# Side-chain replacements in a minibinder against a helix-turn-helix regulator

An arginine stood out at the binding site, set in a target loop just after two acidic and two aromatic residues. The target was a helix-turn-helix transcriptional regulator from the Rhizobium/Agrobacterium group, and the binder was a 74-residue helical miniprotein. All structures were predictions, and effects on binding were inferred by scoring their interfaces, not measured.

Target sequence: MDFSPGSFRAARALLGKSQEDVAVTCGVDRRVVARLERVSYPKPTEAAHKVRRYYVNEGLEFLDANQKAGAGVRWKTGGQEDYFRRRQVNAARVLVDLSQTQLAKKLGVVRSVVTKYESGAVKTPDPSFIEHAVRILETEGAVFLPDTAMKGPGVRYGKLRTAEISS

Starting binder: MKEKEEKEEENKKEIFKLLYKYYLILQNGKKVTDEDIEELERALKNLDKDESNRWAYEDAEWLLRFLRKQKKKQ

Predicted structure:
């Protein structure tokens, strides 16, 4: 079982929830959620297990690192709502630990362009912007898991990102 | 040669037009109809499954699966 901080950041991004939303629902301190997103633990606490179970109960599946790919998270089933893949892009960005400002800089746009895209404020996102963001995030080490009939979309680290974030 | 490239560009443009249309329908709380699903299915059939069409094809299939789920809930 792999309690990858990146996978927890990505899980919350796929749900479109704040750390506070998750904490309230799980009955844990928000700082538990925040810590799970920054630090690997060799022995997860009961509070950490509550947060993980919440994501699984919401329909997410955590992916353990293996010989072919790193840790990640995806929807268990296909056809989840994610218009213009904005939540998947958000999940990939936080997986590889880029801020919205850092991604905007790599795209050559101001931060608000990224913020508005990820929040859903842009009704008709430019497909070339989305493609560019995906390519940048793939270069940073994110693997985009496609929506399928069997399993839903998600993100994971590529081969060379496993366990980089450990104490 | 030239006609095939123009047709592929038209097919891709139709896909994005439909993605925008259905996004607005869902945002406005409107019902998904059989005709909506059939329209997207037809547009998808006309699109070649190659790398140049990757995003159009993937996003259309993804949306189609979501629309089918939404229709079942109505």
């Amino acid at each position: 079982m792999d309690f990858s901080p990146g996978s927890f950041r990505a899980a919350r991004a796929l749900l479109g929830k704040s750390q506070e939303d998750v904490a309230v629902t799980c009955g844990v301190d928000r700082r538990v959620v925040a810590r799970l997103e920054r630090v690997s633990y060799p022995k997860p606490t009961e509070a950490a297990h509550k947060v993980r179970r919440y994501y699984v109960n919401e329909g997410l599946e955590f992916l353990d690192a293996n010989q072919k790919a790193g840790a990640g998270v995806r929807w268990k089933t296909g056809g989840q709502e994610d218009y213009f893949r904005r939540r998947q892009v958000n999940a990939a960005r936080v997986l590889v630990d880029l801020s919205q400002t850092q991604l905007a800089k790599k795209l050559g746009v101001v931060r608000s362009v990224v913020t508005k895209y990820e929040s859903g404020a842009v009704k008709t996102p430019d497909p070339s912007f989305i493609e560019h963001a995906v390519r940048i995030l793939e270069t940073e080490g994110a693997v985009f898991l496609p929506d399928t009939a069997m399993k839903g979309p998600g993100v994971r680290y590529g081969k060379l990102r496993t366990a980089e974030i450990s104490s | 040669m030239k006609e095939k490239e123009e047709k592929e560009e038209e097919n891709k443009k139709e896909i994005f037009k439909l993605l925008y249309k259905y996004y607005l329908i869902l945002q406005n709380g409107k019902k998904v109809t059989d005709e909506d699903i059939e329209e997207l299915e037809r547009a998808l059939k006309n699109l070649d499954k190659d790398e140049s069409n990757r995003w159009a094809y993937e996003d259309a299939e993804w949306l189609l699966r979501f629309l089918r789920k939404q229709k079942k809930k109505q």

That arginine, target R85, formed salt bridges with E58 and D59 on binder helix 3 and lay against W55 and W62. Binder helix 1 covered target Y83, F84, T124 and P127. Each round began from the best design so far. Throughout, residues numbered up to 74 belong to the binder and higher numbers to the target.

## Round 1: F16Y, L26V, R54E

F16Y and L26V in helix 1, with R54E in helix 3, were predicted to impair binding severely. F16 had rested on target P127 and L26 on Y83, while R54 had paired with E138. The variant could not be placed reliably. A glutamate facing E138 may have been repelled, but its effect could not be separated from the others.

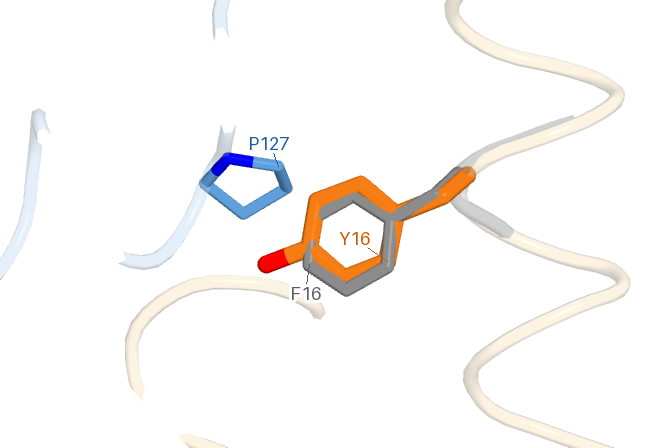
F16Y overlaid on the earlier pose, with the old side chain gray, the new one orange and target P127 blue. Here and below, any dashes link polar atoms that lie close in one sampled model; the text goes by what most predictions agree on, which may be fewer bonds.

## Round 2: Y23L, W62Q, K69N

Combining Y23L in helix 1 with W62Q and K69N in helix 3 was expected to reduce affinity. L23 kept contact with target Y83 but lost F84. Q62 retained the hydrogen bond to the Q80 backbone and added one to D147, yet gave up the tryptophan's packing against D82, R85, Q88 and P153. N69 lost the lysine's hold on G78 and G79. Together, the smaller side chains probably covered the site less well.

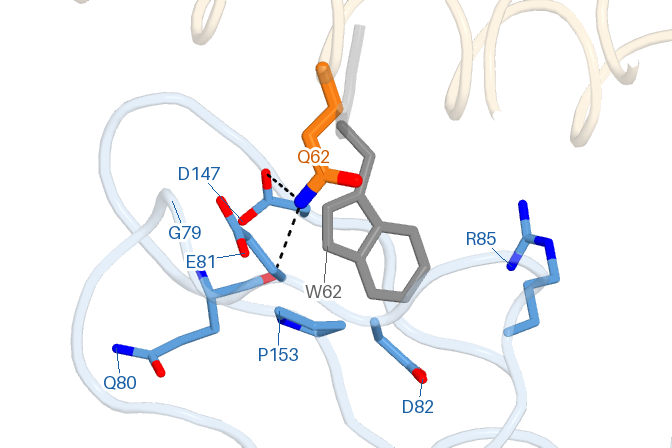
W62Q among target residues including Q80, D82, R85, D147 and P153.

## Round 3: Q27I, R54M

The variant carrying Q27I in helix 1 and R54M in helix 3 was far inferior by the score. Q27 had only grazed target K123, whereas R54 had formed a salt bridge with E138 that methionine cannot make. No dependable binding mode emerged. As in round 1, losing that bridge was a possible cause, though not an isolated one.

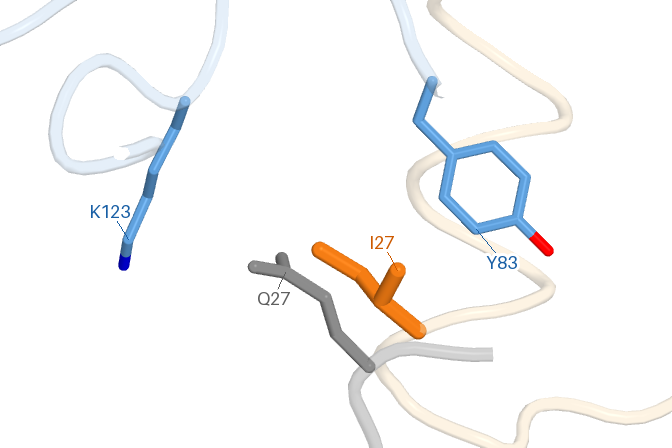
Q27I beside target Y83 and K123.

## Round 4: L26F, Q27N, R65S

L26F and Q27N in helix 1, together with R65S in helix 3, were expected to reduce affinity sharply. L26 had leaned on target Y83, and Q27 had brushed K123. R65 had engaged both the charge and the backbone of D147 while lying against T148. Serine is too short and uncharged to do the same, which may have contributed, but the new complex was too uncertain to interpret.

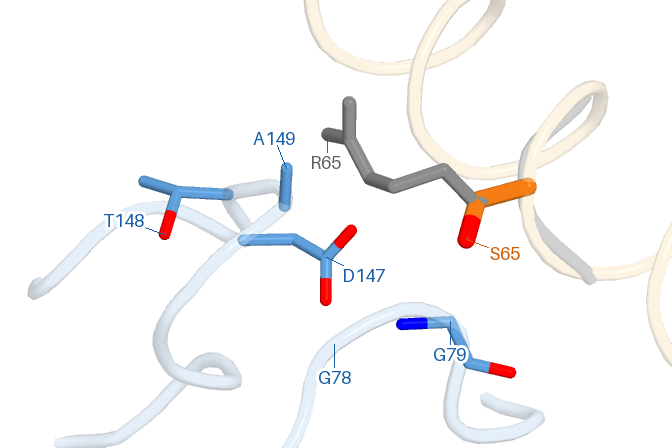
R65S superimposed on the earlier pose, near target D147, T148 and A149.

## Round 5: Y23L

On its own, Y23L in helix 1 was predicted to impair binding greatly. The tyrosine had spanned target Y83 and F84, and the leucine variant found no convincing placement. A branched side chain may fit poorly against these rings. The contacts did not explain why the same replacement did less harm in the round 2 combination.

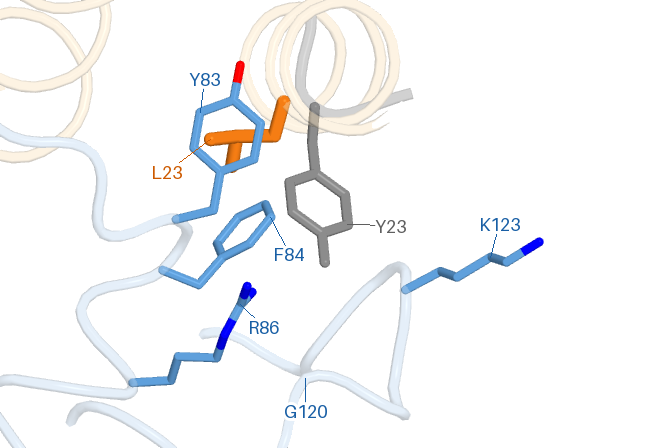
Y23L laid over the earlier pose, with target Y83, F84, R86 and K123.

## Round 6: L19E

The helix 1 replacement L19E gave a design much inferior by the score. L19 had made only glancing contact with target F84, and the variant's position on the target was unresolved. A carboxylate may be costly beside that nonpolar ring, or it may have disturbed the binder's own packing.

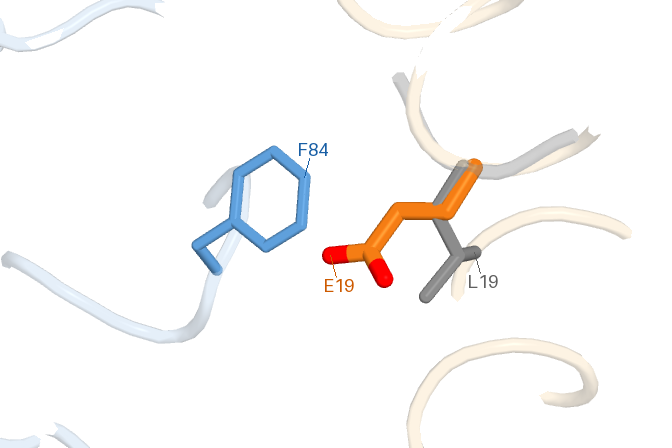
L19E placed on the earlier pose, next to target F84.

## Round 7: Y22W, L67K

Y22W in helix 1 and L67K in helix 3 were expected to reduce affinity substantially. Neither original residue had touched the target consistently, and the variant gave no reliable complex, so contacts offered no explanation. Added bulk or charge might have upset the packing between the binder's helices.

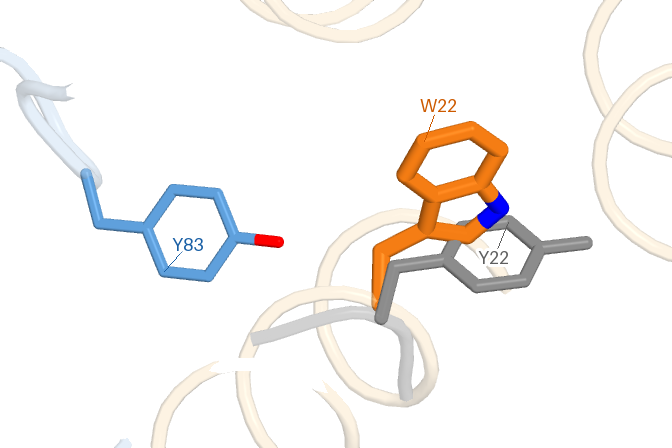
Y22W overlaid on the earlier pose, with target Y83.

## Round 8: Y22M, L26Y, F66M

Taken together, Y22M and L26Y in helix 1 and F66M in helix 3 were predicted to impair binding heavily. Y22 had lacked a stable target contact, L26 had met Y83, and F66 had covered G79 and E81. With no trustworthy model of the new complex, crowding at position 26 and loss of the flat ring at 66 remained only possibilities.

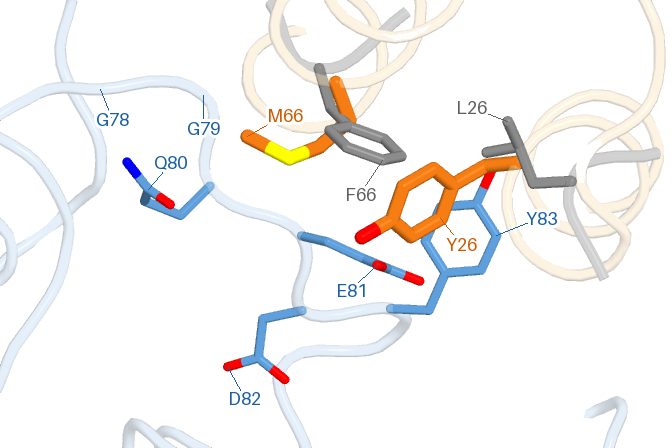
F66M and L26Y superimposed on the earlier pose, along target G78 to Y83.

## Round 9: Y20H

Y20H in helix 1 left predicted binding essentially unchanged, and the starting sequence remained the best design so far. Histidine preserved the packing against target F84 and T124 but lost the tyrosine's hydrogen bond to the P125 backbone. That bond therefore seemed to add little.

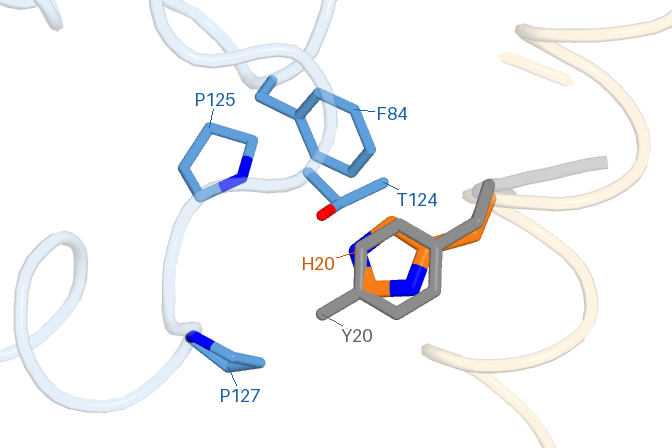
Y20H with target F84, T124, P125 and P127.

## Round 10: K4A, W55F

K4A in helix 1 and W55F in helix 3 were predicted to improve binding, and both were carried forward. Position 4 had no lasting target contact before or after. F55 stayed against target R85 and E131 while exchanging V134 for P127 and I130. Elsewhere, binder K12 gained a salt bridge to E131, Y23 bonded to the D82 backbone and the E51 backbone bonded to R135, although L26 left Y83. The smaller ring may have let the binder settle closer to the target helix, but neither replacement was tested alone.

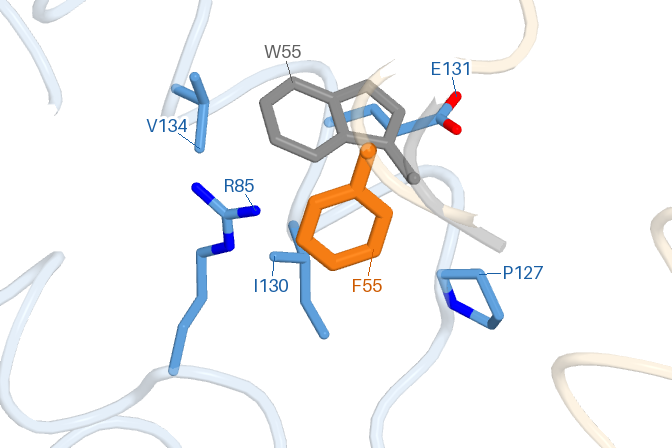
W55F amid target R85, P127, I130, E131 and V134.

## Round 11: Y20K

The single replacement Y20K in helix 1 was expected to enhance affinity, and it joined the best design so far. Y20 had by then been packing only against target T124, and lysine lay against P127 instead. Binder L24 took over T124, Q27 bonded to the K123 backbone and F55 reached V134. In exchange, L19 lost its packing with F84, Y23 its bond to D82, and F66 its contact with G79. Lysine formed no salt bridge, so the benefit probably came from a slim, flexible chain that allowed helix 1 to reseat.

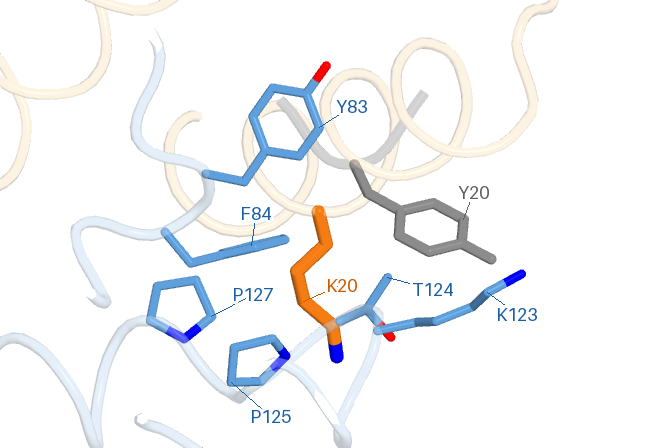
Y20K near target residues including F84, K123, T124 and P127.

## Round 12: F16M, K69L

With F16M in helix 1 and K69L in helix 3, the design was inferior by the score. M16 still met target P127 and also reached E131, while L69 stayed against G79, so lost contacts did not account for the result. An aromatic ring may suit the face of a proline better than methionine does, or leucine may suit the polar loop backbone less than lysine.

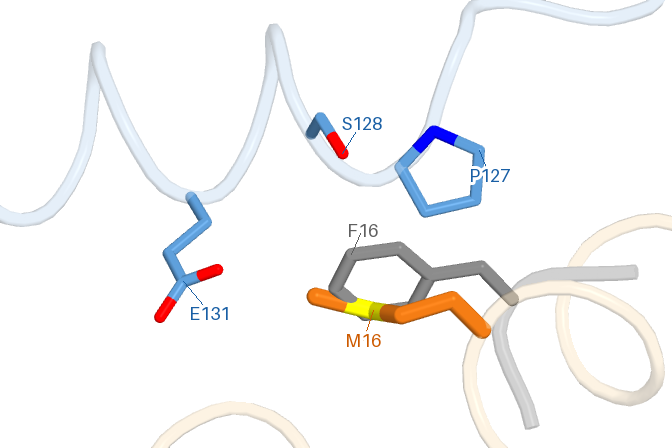
F16M beside target P127, S128 and E131.

## Round 13: F16L, Q27P, Y57V

F16L and Q27P in helix 1, plus Y57V in helix 3, were expected to reduce affinity greatly. L16 retained target P127, and position 57 made no persistent contact in either form. P27 stayed against Y83 but lost the glutamine's bond to the K123 backbone. Binder K20 moved from P127 to T124, K12 lost E131 and W62 lost R85, although R65 gained a bond to the T148 backbone. Proline could have distorted helix 1, but the other replacements may have shared the blame.

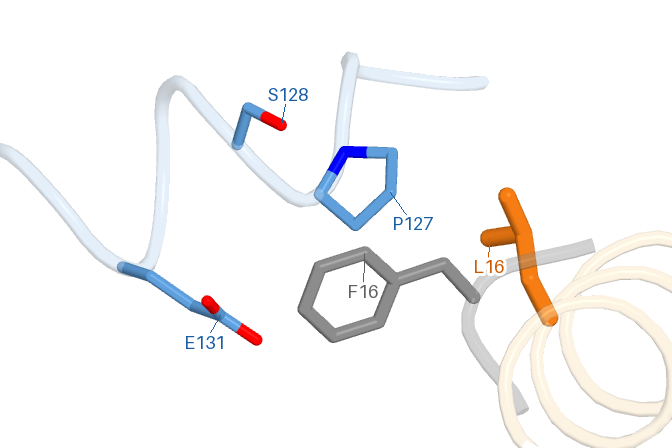
F16L with target P127, S128 and E131.

## Round 14: K12H, S52K

Pairing K12H in helix 1 with S52K in helix 3 made no clear difference by the score, and neither was kept. Histidine reduced the salt bridge with target E131 to a faint contact. S52 had only skimmed E131 and R135, whereas K52 bonded to R135 through its own backbone. Binder F16 also gained E131, Q27 bonded to R86 and F66 regained G79. These gains may have offset the lost bridge.

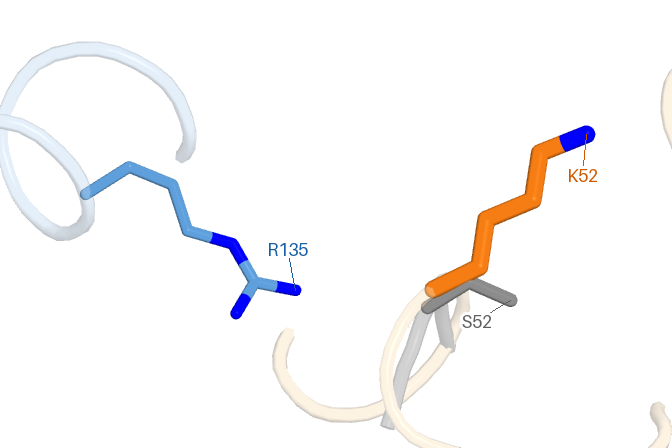
S52K next to target R135.

## Round 15: K12H, D48F

K12H, this time with D48F in a binder loop, was predicted to impair binding strongly. The bridge to target E131 again disappeared, along with K20's packing against P127 and the bond from the E51 backbone to R135. Position 48 held no steady contact either way. Phenylalanine might have reshaped the loop leading into helix 3, but the absence of S52K also distinguished this variant from the previous one.

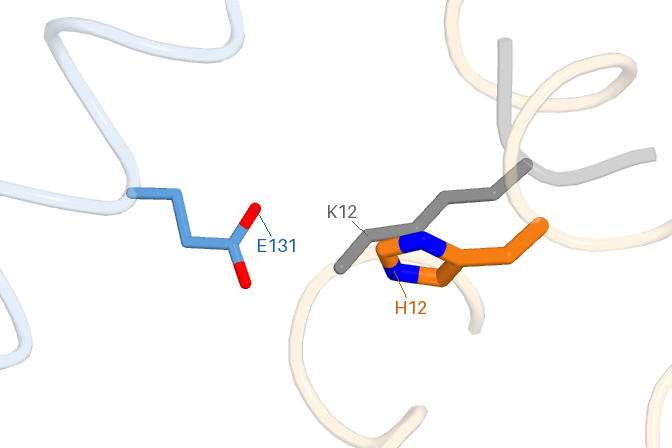
K12H beside target E131.

## Round 16: S52K, F66H, K73E

The helix 3 replacements S52K, F66H and K73E were expected to leave affinity about the same and were not adopted. The K52 backbone again bonded to target R135. H66 traded the phenylalanine's contact with E81 for packing and a backbone hydrogen bond at G79, while position 73 stayed out of the interface. Binder F16 gained E131 and Q27 bonded to R86, but W62 shifted from D82, R85 and P153 to Y83. The interface appeared to rearrange without net benefit.

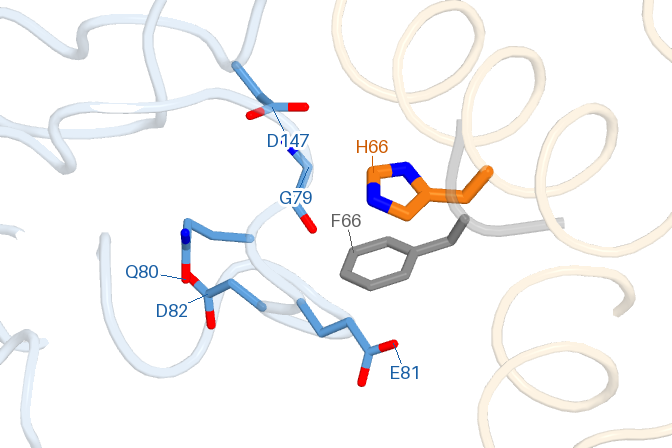
F66H near target G79, Q80, E81, D82 and D147.

## Round 17: Y23G, S52K, W62R

Y23G in helix 1, with S52K and W62R in helix 3, was superior by the score, and all three were retained. Glycine gave up most of the tyrosine's contact with target Y83 and F84, and the K52 backbone bonded to R135. R62 kept the tryptophan's packing against R85 and D147 and lost Q80 and P153, but lay against Y83 and bonded to the backbones of D82 and Y83.

Binder F16 gained E131, K20 added T124 and Q27 moved from Y83 to F84, while packing of E58 against P146 and R65 against D147 was lost. Arginine is a plausible partner for an acidic loop with available carbonyls, and removing the tyrosine may have given that loop room to adjust. The improvement could be assigned only to the combination.

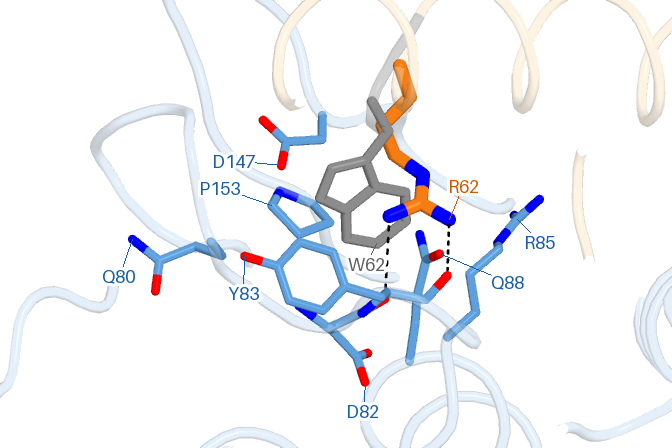
W62R among target residues including Q80, D82, Y83, R85 and D147.

## The resulting design

The round 17 variant was the best overall and far superior to the start by the score, with a confidently predicted interface. It carried K4A, Y20K, Y23G, S52K, W55F and W62R.

Final binder: MKEAEEKEEENKKEIFKLLKKYGLILQNGKKVTDEDIEELERALKNLDKDEKNRFAYEDAERLLRFLRKQKKKQ

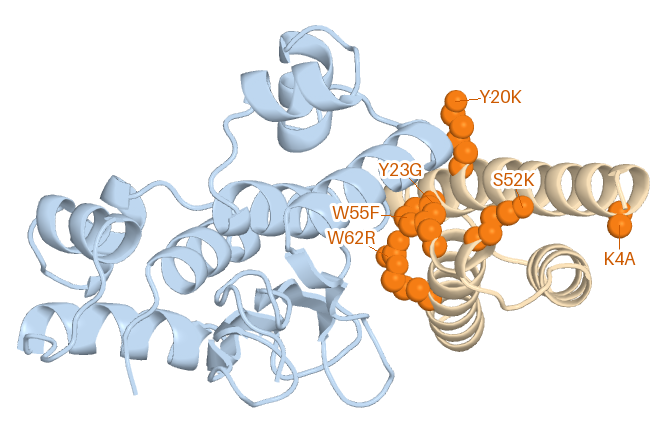
The whole final complex, with the target pale blue, the binder pale orange and side chains that differ from the start as orange spheres.

## What the predictions favored

On binder helix 3, the predictions favored surrounding target R85 with an acid at 59, phenylalanine at 55 and a long hydrogen-bond donor, arginine, at 62. Arginines at 54 and 65 suited target E138 and the D147 region, and a ring at 66 covered the loop around G79. Target R135 was met by E51 and the backbone at 52.

On helix 1, they favored lysine at 12 opposite target E131, phenylalanine at 16 against P127 and a flexible lysine at 20. Leucines at 19, 24 and 26 supplied nonpolar contact with P127, T124 and Y83, and glutamine at 27 bonded to R86 and the K123 backbone. Position 23 depended on context, since leucine alone fared badly but glycine was accepted alongside K52 and R62.

The clearest things to avoid were glutamate at 19 and leucine at 23, each tested singly. Variants that removed R54 or R65, replaced F16, put proline at 27 or altered the noncontacting positions 22, 48 and 67 were also disfavored, although each carried other replacements as well.